Tuning a minibinder against bacterial NusG

A leucine on one of NusG's loops sits in the middle of this binding site, where methionine and glutamate side chains from the starting binder meet it. Tyrosines and histidines lie nearby. The target, NusG, is a bacterial transcription termination/antitermination protein, and the binder is a 63-residue helical miniprotein. Every structure and every change in binding here is computed, not measured.

Target sequence: MAWYVAHTRSGCEQKVKSSIEQQAKVLGLRDKIFRVIVPQEEHREIVRGSRTTVKHKVYPGYVFIEMILTDDTWALVKNTENVTHFLGTAREPMPIKESEMQTILKRMGMQADGPIIDLAVGDRVVVLIGPFADFNGIIQEIDYDKQKSKVLLSVFGRETPVELSFNEIEKTSDA

Starting binder: SMTLEEIEAEMKADKVMDELEERLPKERFERVFRRFDREKDRLMDAGEMERLVAFAKRLKREN

The two are predicted to dock like this:
Amino acid sequence: MAWYVAHTRSGCEQKVKSSIEQQAKVLGLRDKIFRVIVPQEEHREIVRGSRTTVKHKVYPGYVFIEMILTDDTWALVKNTENVTHFLGTAREPMPIKESEMQTILKRMGMQADGPIIDLAVGDRVVVLIGPFADFNGIIQEIDYDKQKSKVLLSVFGRETPVELSFNEIEKTSDA
Amino acid sequence: SMTLEEIEAEMKADKVMDELEERLPKERFERVFRRFDREKDRLMDAGEMERLVAFAKRLKREN
């Protein structure tokens, strides 16, 4: 039993989760497919002057599956509509290292209100989480009310402006 | 087993491919996609993944 990652079409994560769960029931594989999750974290944000809890996907386009890998469970997930591929090798899915999966599960339970922000325009930052993790950039604009910044990231040799929330970036010591 | 670093590296490659699909003419995207899909089918290692990402960067810059 281990955790595996399946890539989905954009926006189809909940549909894929529901389809896998339903097919596991229909095909009698519920004793081998245990949990299907779409990693989300909760943020407290100020929306129209009120604090609200907002959920954001940690890994958009991906579904995490706790299962026993067999030909049947692999085929079930691979053949689910809107699933493109497993992460790992073309010959078989590779499981997530257990300690890393525990870190992901812990992030899902964490929503920090964050300390008062010490970020400013011109600061050098690194992306902490998500598909652009470890990319570096420079803050071009900051919206303290929305807690978002426009960061000019160096992505694949191009400077690309990307809007990132304050909790997705960290000021580097170079600043 | 995959570390979080390896997982996120594959996610970066997927994101590049999604962006290229959205931004490139269909014919050029199909060329990039065939190369990407071939590399995944042959058990890409970290070095092969870096080369694919570099190739996709070059095509994006040319457009």

Each step mutates the binder and is compared with the parent sequence, meaning the best design up to that point.

1. Problem: What does Thr3→Ile + Arg61→Glu do? Thr3, in the binder's opening loop, rests against target Glu100, while Arg61 in helix 3 has no steady partner on NusG. Solution: The pair is predicted to weaken binding and is dropped. The variant has no reliable pose, so neither the greasier loop nor the reversed charge can be singled out.

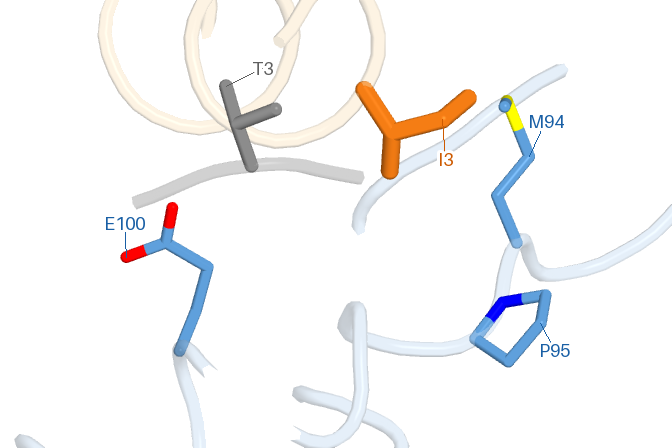
Thr3→Ile near target Met94, Pro95 and Glu100, with the variant laid onto the earlier pose (old side chain gray, new one orange, target residues blue). Dashes in these pictures mark polar contacts in a single prediction; some don't hold up in repeat predictions, and the text doesn't count them.

2. Problem: How does Ser1→Asn + Glu19→Gln fare? Ser1 lies against NusG's Pro95 and Lys97, and Glu19 in helix 1 makes no lasting target contact. Solution: This is computed to be unfavorable, and the parent stays. Both mutations look mild, yet the binder's placement becomes uncertain, leaving no contacts to explain the loss.

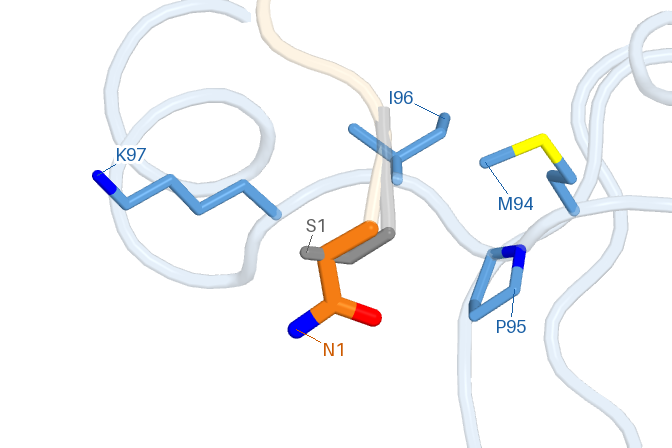
Ser1→Asn beside target Met94, Pro95, Ile96 and Lys97.

3. Problem: What about Ser1→Lys + Arg61→Lys? The same serine touches target Pro95 and Lys97, and Arg61 has no regular contact. Solution: The result is a predicted loss, without a dependable pose, and is set aside. A new positive charge near NusG's Lys97 could be repulsive, but the two mutations are not separated.

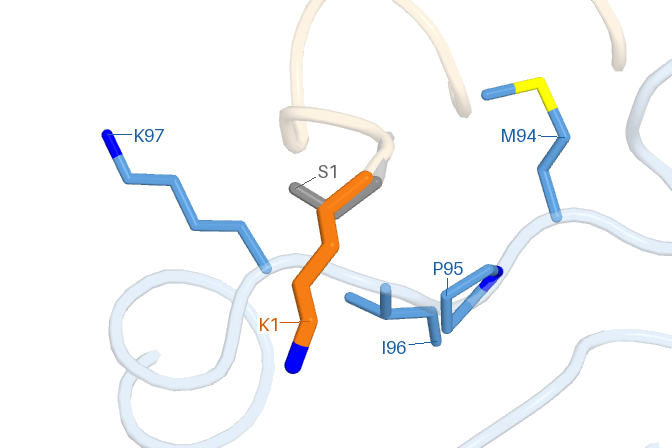
Ser1→Lys with target residues Met94 through Lys97.

4. Problem: What follows from Glu8→Tyr + Met11→Leu in helix 1? Glu8 leans on and hydrogen-bonds to target Tyr59, while Met11 nestles against NusG's Tyr59, Tyr62 and Leu87. Solution: Binding is predicted to weaken greatly, so the parent is retained. No trustworthy pose emerges. Tyrosine may be unable to reproduce the glutamate's hydrogen bond, and branched leucine may fit poorly where flexible methionine does.

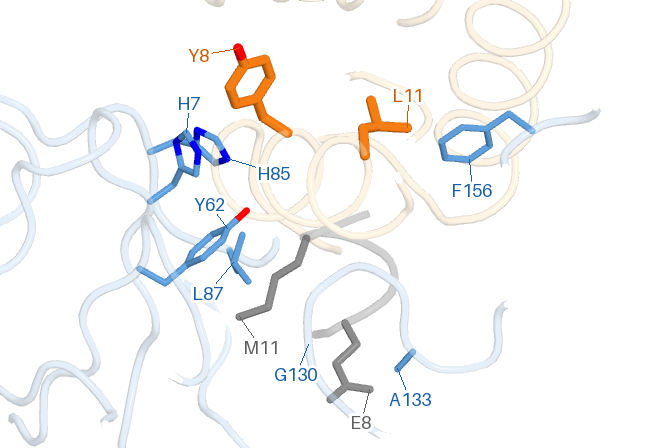
Glu8→Tyr + Met11→Leu laid onto the earlier pose, with target residues including His7, Tyr62, His85 and Leu87.

5. Problem: What is the effect of Arg51→Lys + Ala54→Glu? Both positions are in helix 3, and neither has a steady contact with NusG. Solution: The pair is predicted to be helpful, and both mutations enter the parent sequence. The new residues also stay off the target, so contacts do not explain the gain. Lysine and glutamate about a turn apart might stabilize the helix, though that is conjecture.

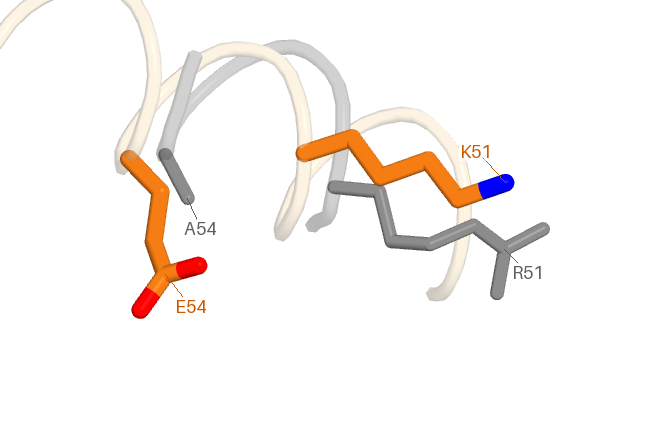
Arg51→Lys + Ala54→Glu, with the old binder laid onto the new pose and no target residue close enough to draw.

6. Problem: Does Ile7→Val matter? Ile7, in helix 1, presses against target Ile96. Solution: The mutation is predicted to be harmful, and isoleucine stays. Valine only grazes NusG's Val5, Leu87 and Ile96. It is just one carbon smaller, but that carbon probably supplies the reach needed to fill this hydrophobic patch.

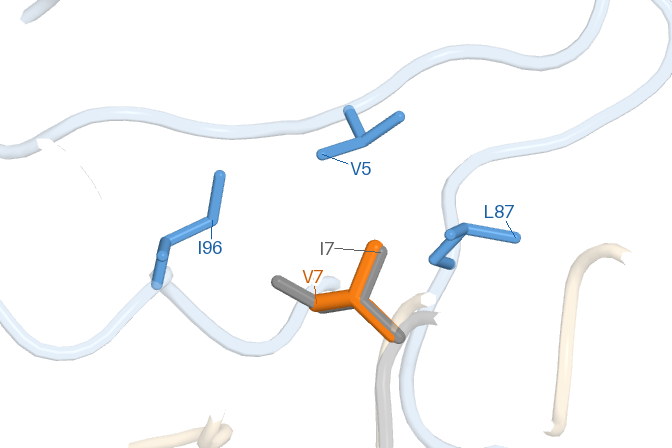
Ile7→Val among target Val5, Leu87 and Ile96.

7. Problem: How does Met2→Trp + Leu4→Tyr turn out? Met2 lies on target Leu87 and Met94, and its backbone hydrogen-bonds to those of NusG's Pro95 and Lys97. Leu4 touches target Glu100 and Ile104. Solution: A large predicted loss rules the pair out. The binder no longer settles into a clear position. Either ring could crowd the interface and pull the opening loop away from its backbone partners.

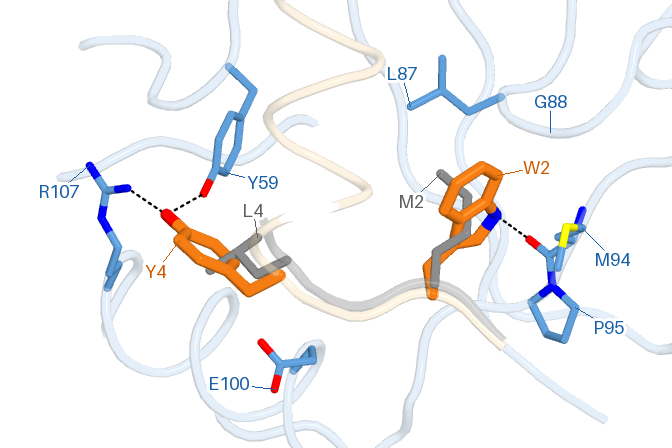
Met2→Trp + Leu4→Tyr near target residues including Leu87, Met94, Pro95 and Glu100.

8. Problem: What happens with Met44→Tyr? This methionine in helix 2 has no consistent contact with the target. Solution: The mutation is predicted to strengthen binding greatly and is carried forward. Tyr44 packs against NusG's Thr89 and Met94. Along the same helix, binder Asp37 now meets target Ala90, and binder Asp41 meets target Thr89. The broad, rigid ring likely helps seat helix 2 on this loop, adding a second binding surface beside helix 1.

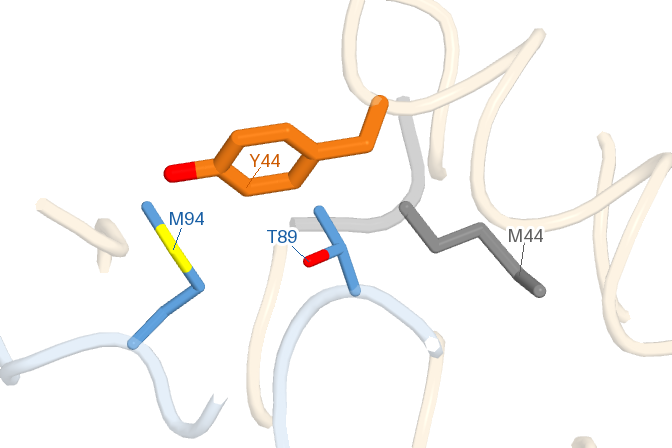
Met44→Tyr with target Thr89 and Met94, the old binder laid onto the new pose.

9. Problem: What comes of Glu10→Lys + Asp41→Asn? Glu10 touches target Leu87 and hydrogen-bonds to the backbone of target Gly88. Asp41 rests on NusG's Thr89 and Ala90, hydrogen-bonds to the Ala90 backbone and forms a salt bridge with Arg91. Solution: This is computed to be strongly unfavorable and is discarded. Lys10 keeps the Leu87 contact but hydrogen-bonds to target His85 instead, and Asn41 only brushes the loop. Binder Asp14 also stops packing against target His7. Both acids seem well matched to the loop, though their shares of the loss are unknown.

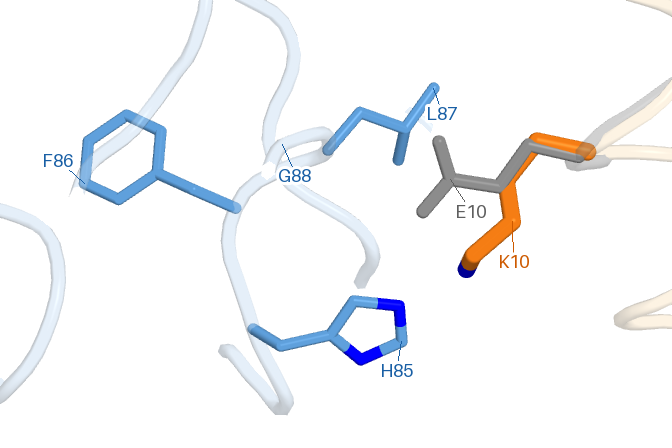
Glu10→Lys beside target His85, Phe86, Leu87 and Gly88.

10. Problem: What does Glu8→Trp do alone? Glu8 contacts target Tyr59 through both packing and a hydrogen bond. Solution: Predicted binding falls sharply, and glutamate remains. The variant cannot be placed with confidence. Like the tyrosine in step 4, tryptophan replaces a hydrogen-bond-accepting carboxylate with a bulky ring, which suggests that this position prefers the acid.

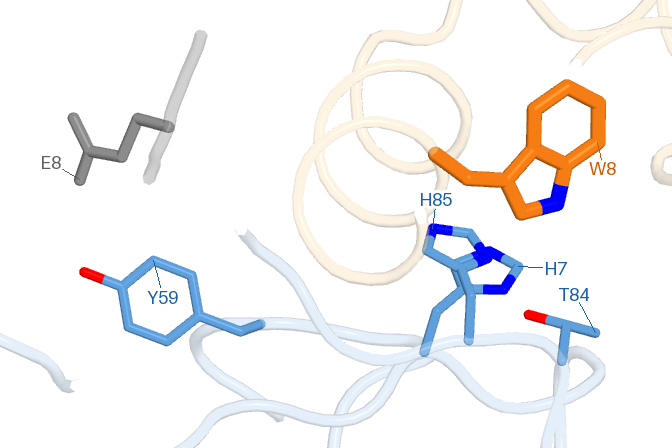
Glu8→Trp laid onto the earlier pose, with target His7, Tyr59, Thr84 and His85.

11. Problem: How does Asp14→Gly fare? Asp14, in helix 1, sits against NusG's His7 and Tyr62 and hydrogen-bonds to its Tyr62 and His85. Solution: The mutation is predicted to be very harmful and is not kept. No convincing pose remains. Glycine has no side chain for these polar partners and also tends to destabilize helices, so both effects may contribute.

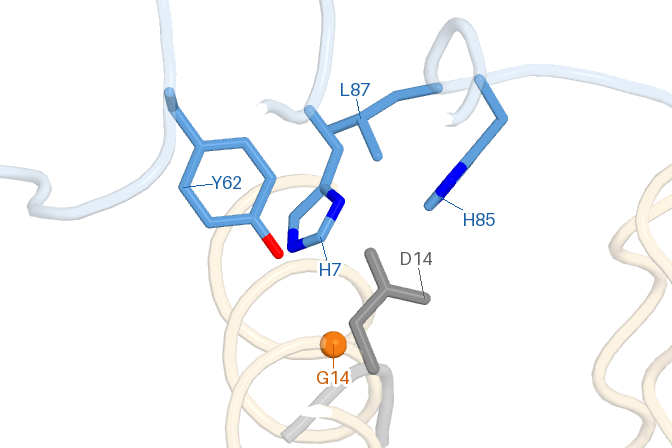
Asp14→Gly near target His7, Tyr62, His85 and Leu87.

12. Problem: What is the outcome of Asp37→His? Asp37, in helix 2, touches target Ala90. Solution: Predicted binding is about the same, so the parent stands. His37 has no steady partner, and binder Asp41 also loses its packing against Ala90. Meanwhile binder Glu21 gains a salt bridge to target Arg9, and Tyr44 reaches target Gly88. These shifts may cancel, or the Ala90 contact may simply matter little.

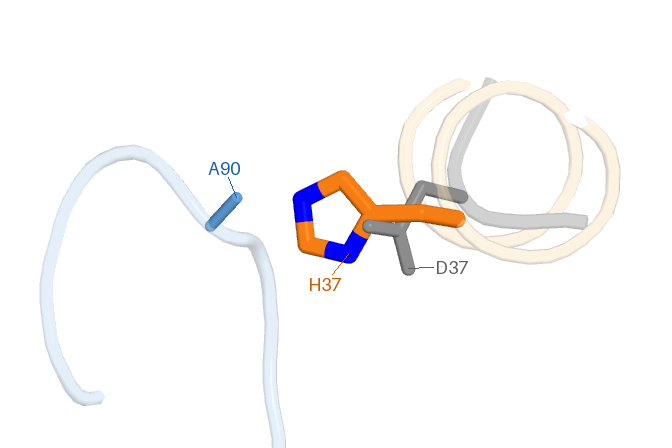
Asp37→His next to target Ala90.

13. Problem: What about Phe33→Arg? This helix 2 phenylalanine makes no steady contact with NusG. Solution: It brings a predicted gain, and Arg33 joins the parent sequence. The arginine only skims target His85, while binder Lys40 now touches target Thr89 and binder Glu21 pairs with target Arg9. The benefit may be indirect. That salt bridge also appears in step 12 without a gain, so it is an incomplete explanation.

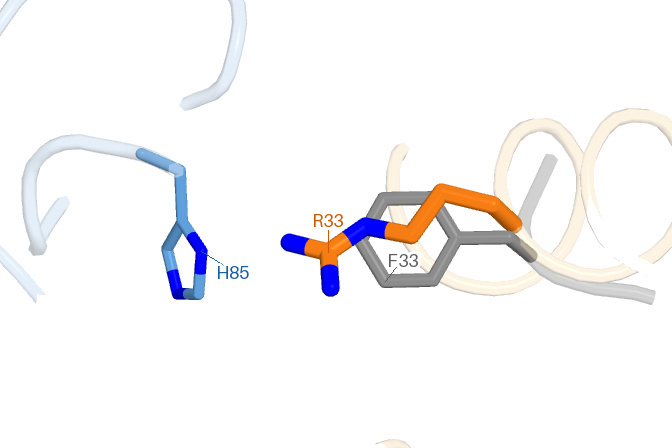
Phe33→Arg near target His85.

14. Problem: What does Asp18→Tyr + Arg33→Tyr do? Asp18 in helix 1 hydrogen-bonds to target His7, and Arg33 lightly touches target His85. Solution: The pair is predicted to be harmless but no improvement, and is not adopted. Tyr18 packs against both histidines and hydrogen-bonds to His85, while Tyr33 remains marginal. Among other shifts, binder Asp14 loses its packing against target His7 and Tyr62, so the ring may be trading one set of contacts for another.

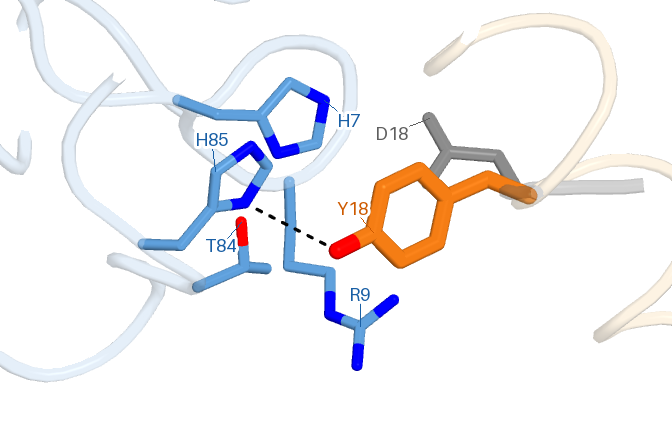
Asp18→Tyr with target His7, Arg9, Thr84 and His85.

15. Problem: How does Ser1→Asn behave by itself? Ser1 still lies against NusG's Pro95 and Lys97. Solution: Computed binding hardly changes, and serine stays. Asn1 keeps only the Lys97 contact, which appears sufficient at this chain end. That casts suspicion on Glu19→Gln in step 2, although the parent has changed since then.

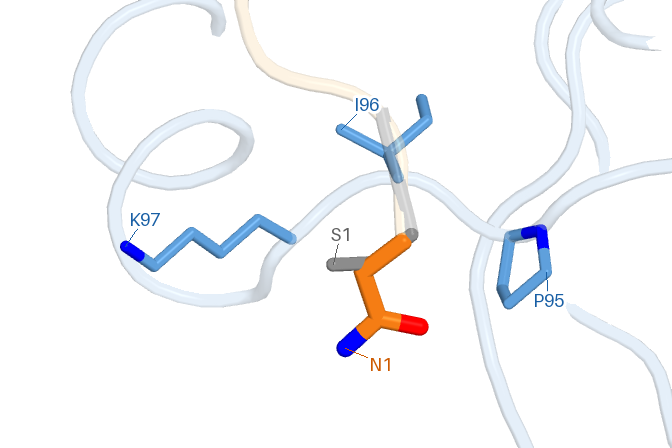
Ser1→Asn beside target Pro95, Ile96 and Lys97.

16. Problem: What results from Asp41→Tyr? Asp41 touches target Thr89 and Ala90, hydrogen-bonds to the latter's backbone and pairs with target Arg91. Solution: The mutation is predicted to weaken binding, so aspartate is retained. Tyr41 preserves the packing and the hydrogen bond but cannot form the salt bridge, and binder Asp37 and Lys40 lose touch with the loop. Some new packing elsewhere does not compensate. As with asparagine in step 9, the missing negative charge is a plausible cause.

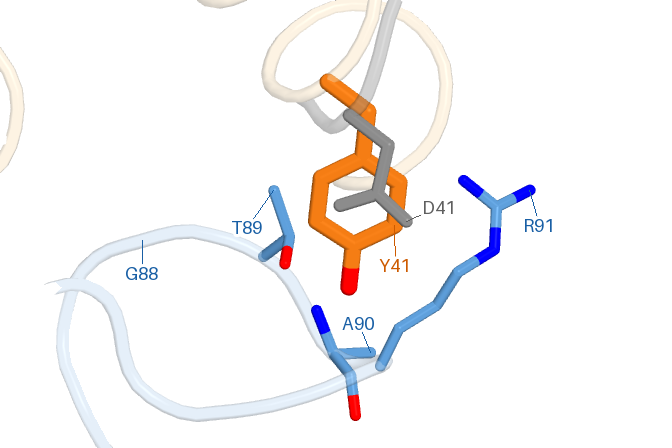
Asp41→Tyr along target Gly88, Thr89, Ala90 and Arg91.

17. Problem: How does Met2→Phe + Glu10→Phe turn out? Met2 covers NusG's Leu87, Gly88 and Met94 and pairs its backbone with Pro95 and Lys97. Glu10 touches target Leu87 and hydrogen-bonds to the Gly88 backbone. Solution: The predicted loss is large, and both mutations are dropped. Phe2 keeps the methionine's contacts, whereas Phe10 keeps the packing without the hydrogen bond. Binder Met11 loses Leu87, and helix 2 gives up some packing, although its Lys40 now bonds to Gly88. Glu10's hydrogen bond is also missing in step 9, making it a reasonable suspect, but neither step isolates it.

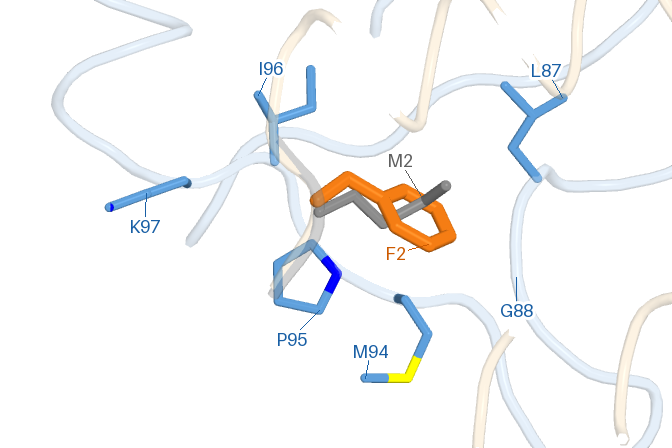
Met2→Phe with target Leu87, Gly88 and Met94 through Lys97.

18. Problem: What is the effect of Asp37→Asn? The aspartate rests on target Ala90. Solution: The swap is computed to be neutral, and the parent is unchanged. Asn37 makes the same contact. Together with the histidine in step 12, this suggests that position 37 does not need a charge.

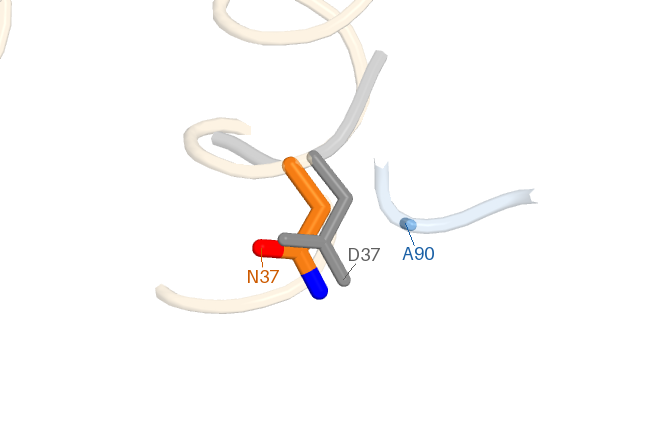
Asp37→Asn next to target Ala90.

The best design comes from step 13 and carries Phe33→Arg + Met44→Tyr + Arg51→Lys + Ala54→Glu. It is predicted to bind far better than the starting sequence, with a confidently modelled interface.

Final binder: SMTLEEIEAEMKADKVMDELEERLPKERFERVRRRFDREKDRLYDAGEMEKLVEFAKRLKREN

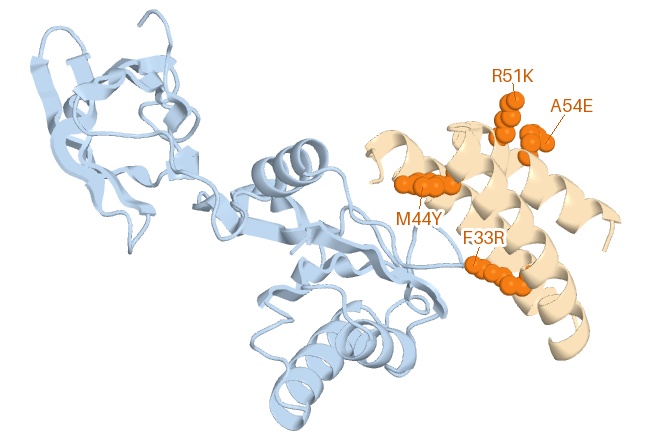
The final complex, with NusG in pale blue, the binder in pale orange and the side chains that differ from the start as orange spheres.

So what does NusG want from a binder? The predictions favor hydrophobic side chains around its Leu87 and Ile96: Met2, Met11 and an isoleucine at position 7, with the opening loop's backbone bonded to target Pro95 and Lys97. They also favor keeping the acids of helix 1, with Glu8 at target Tyr59, Glu10 at the Gly88 backbone and Asp14 at Tyr62 and His85. The evidence for Met2, Glu10 and Met11 comes only from paired mutations.

On helix 2, the predictions favor a tyrosine at position 44 against NusG's Thr89 and Met94, and a negative charge at position 41 facing its Arg91, which binder Asp45 also engages. Arg33 and the helix 3 pair are favored for less clear reasons, while positions 1 and 37 tolerate some polar swaps. The things to avoid are shortening Ile7, stripping Asp14 of its side chain, and putting rings in place of the acids at positions 8 and 41, and probably 10.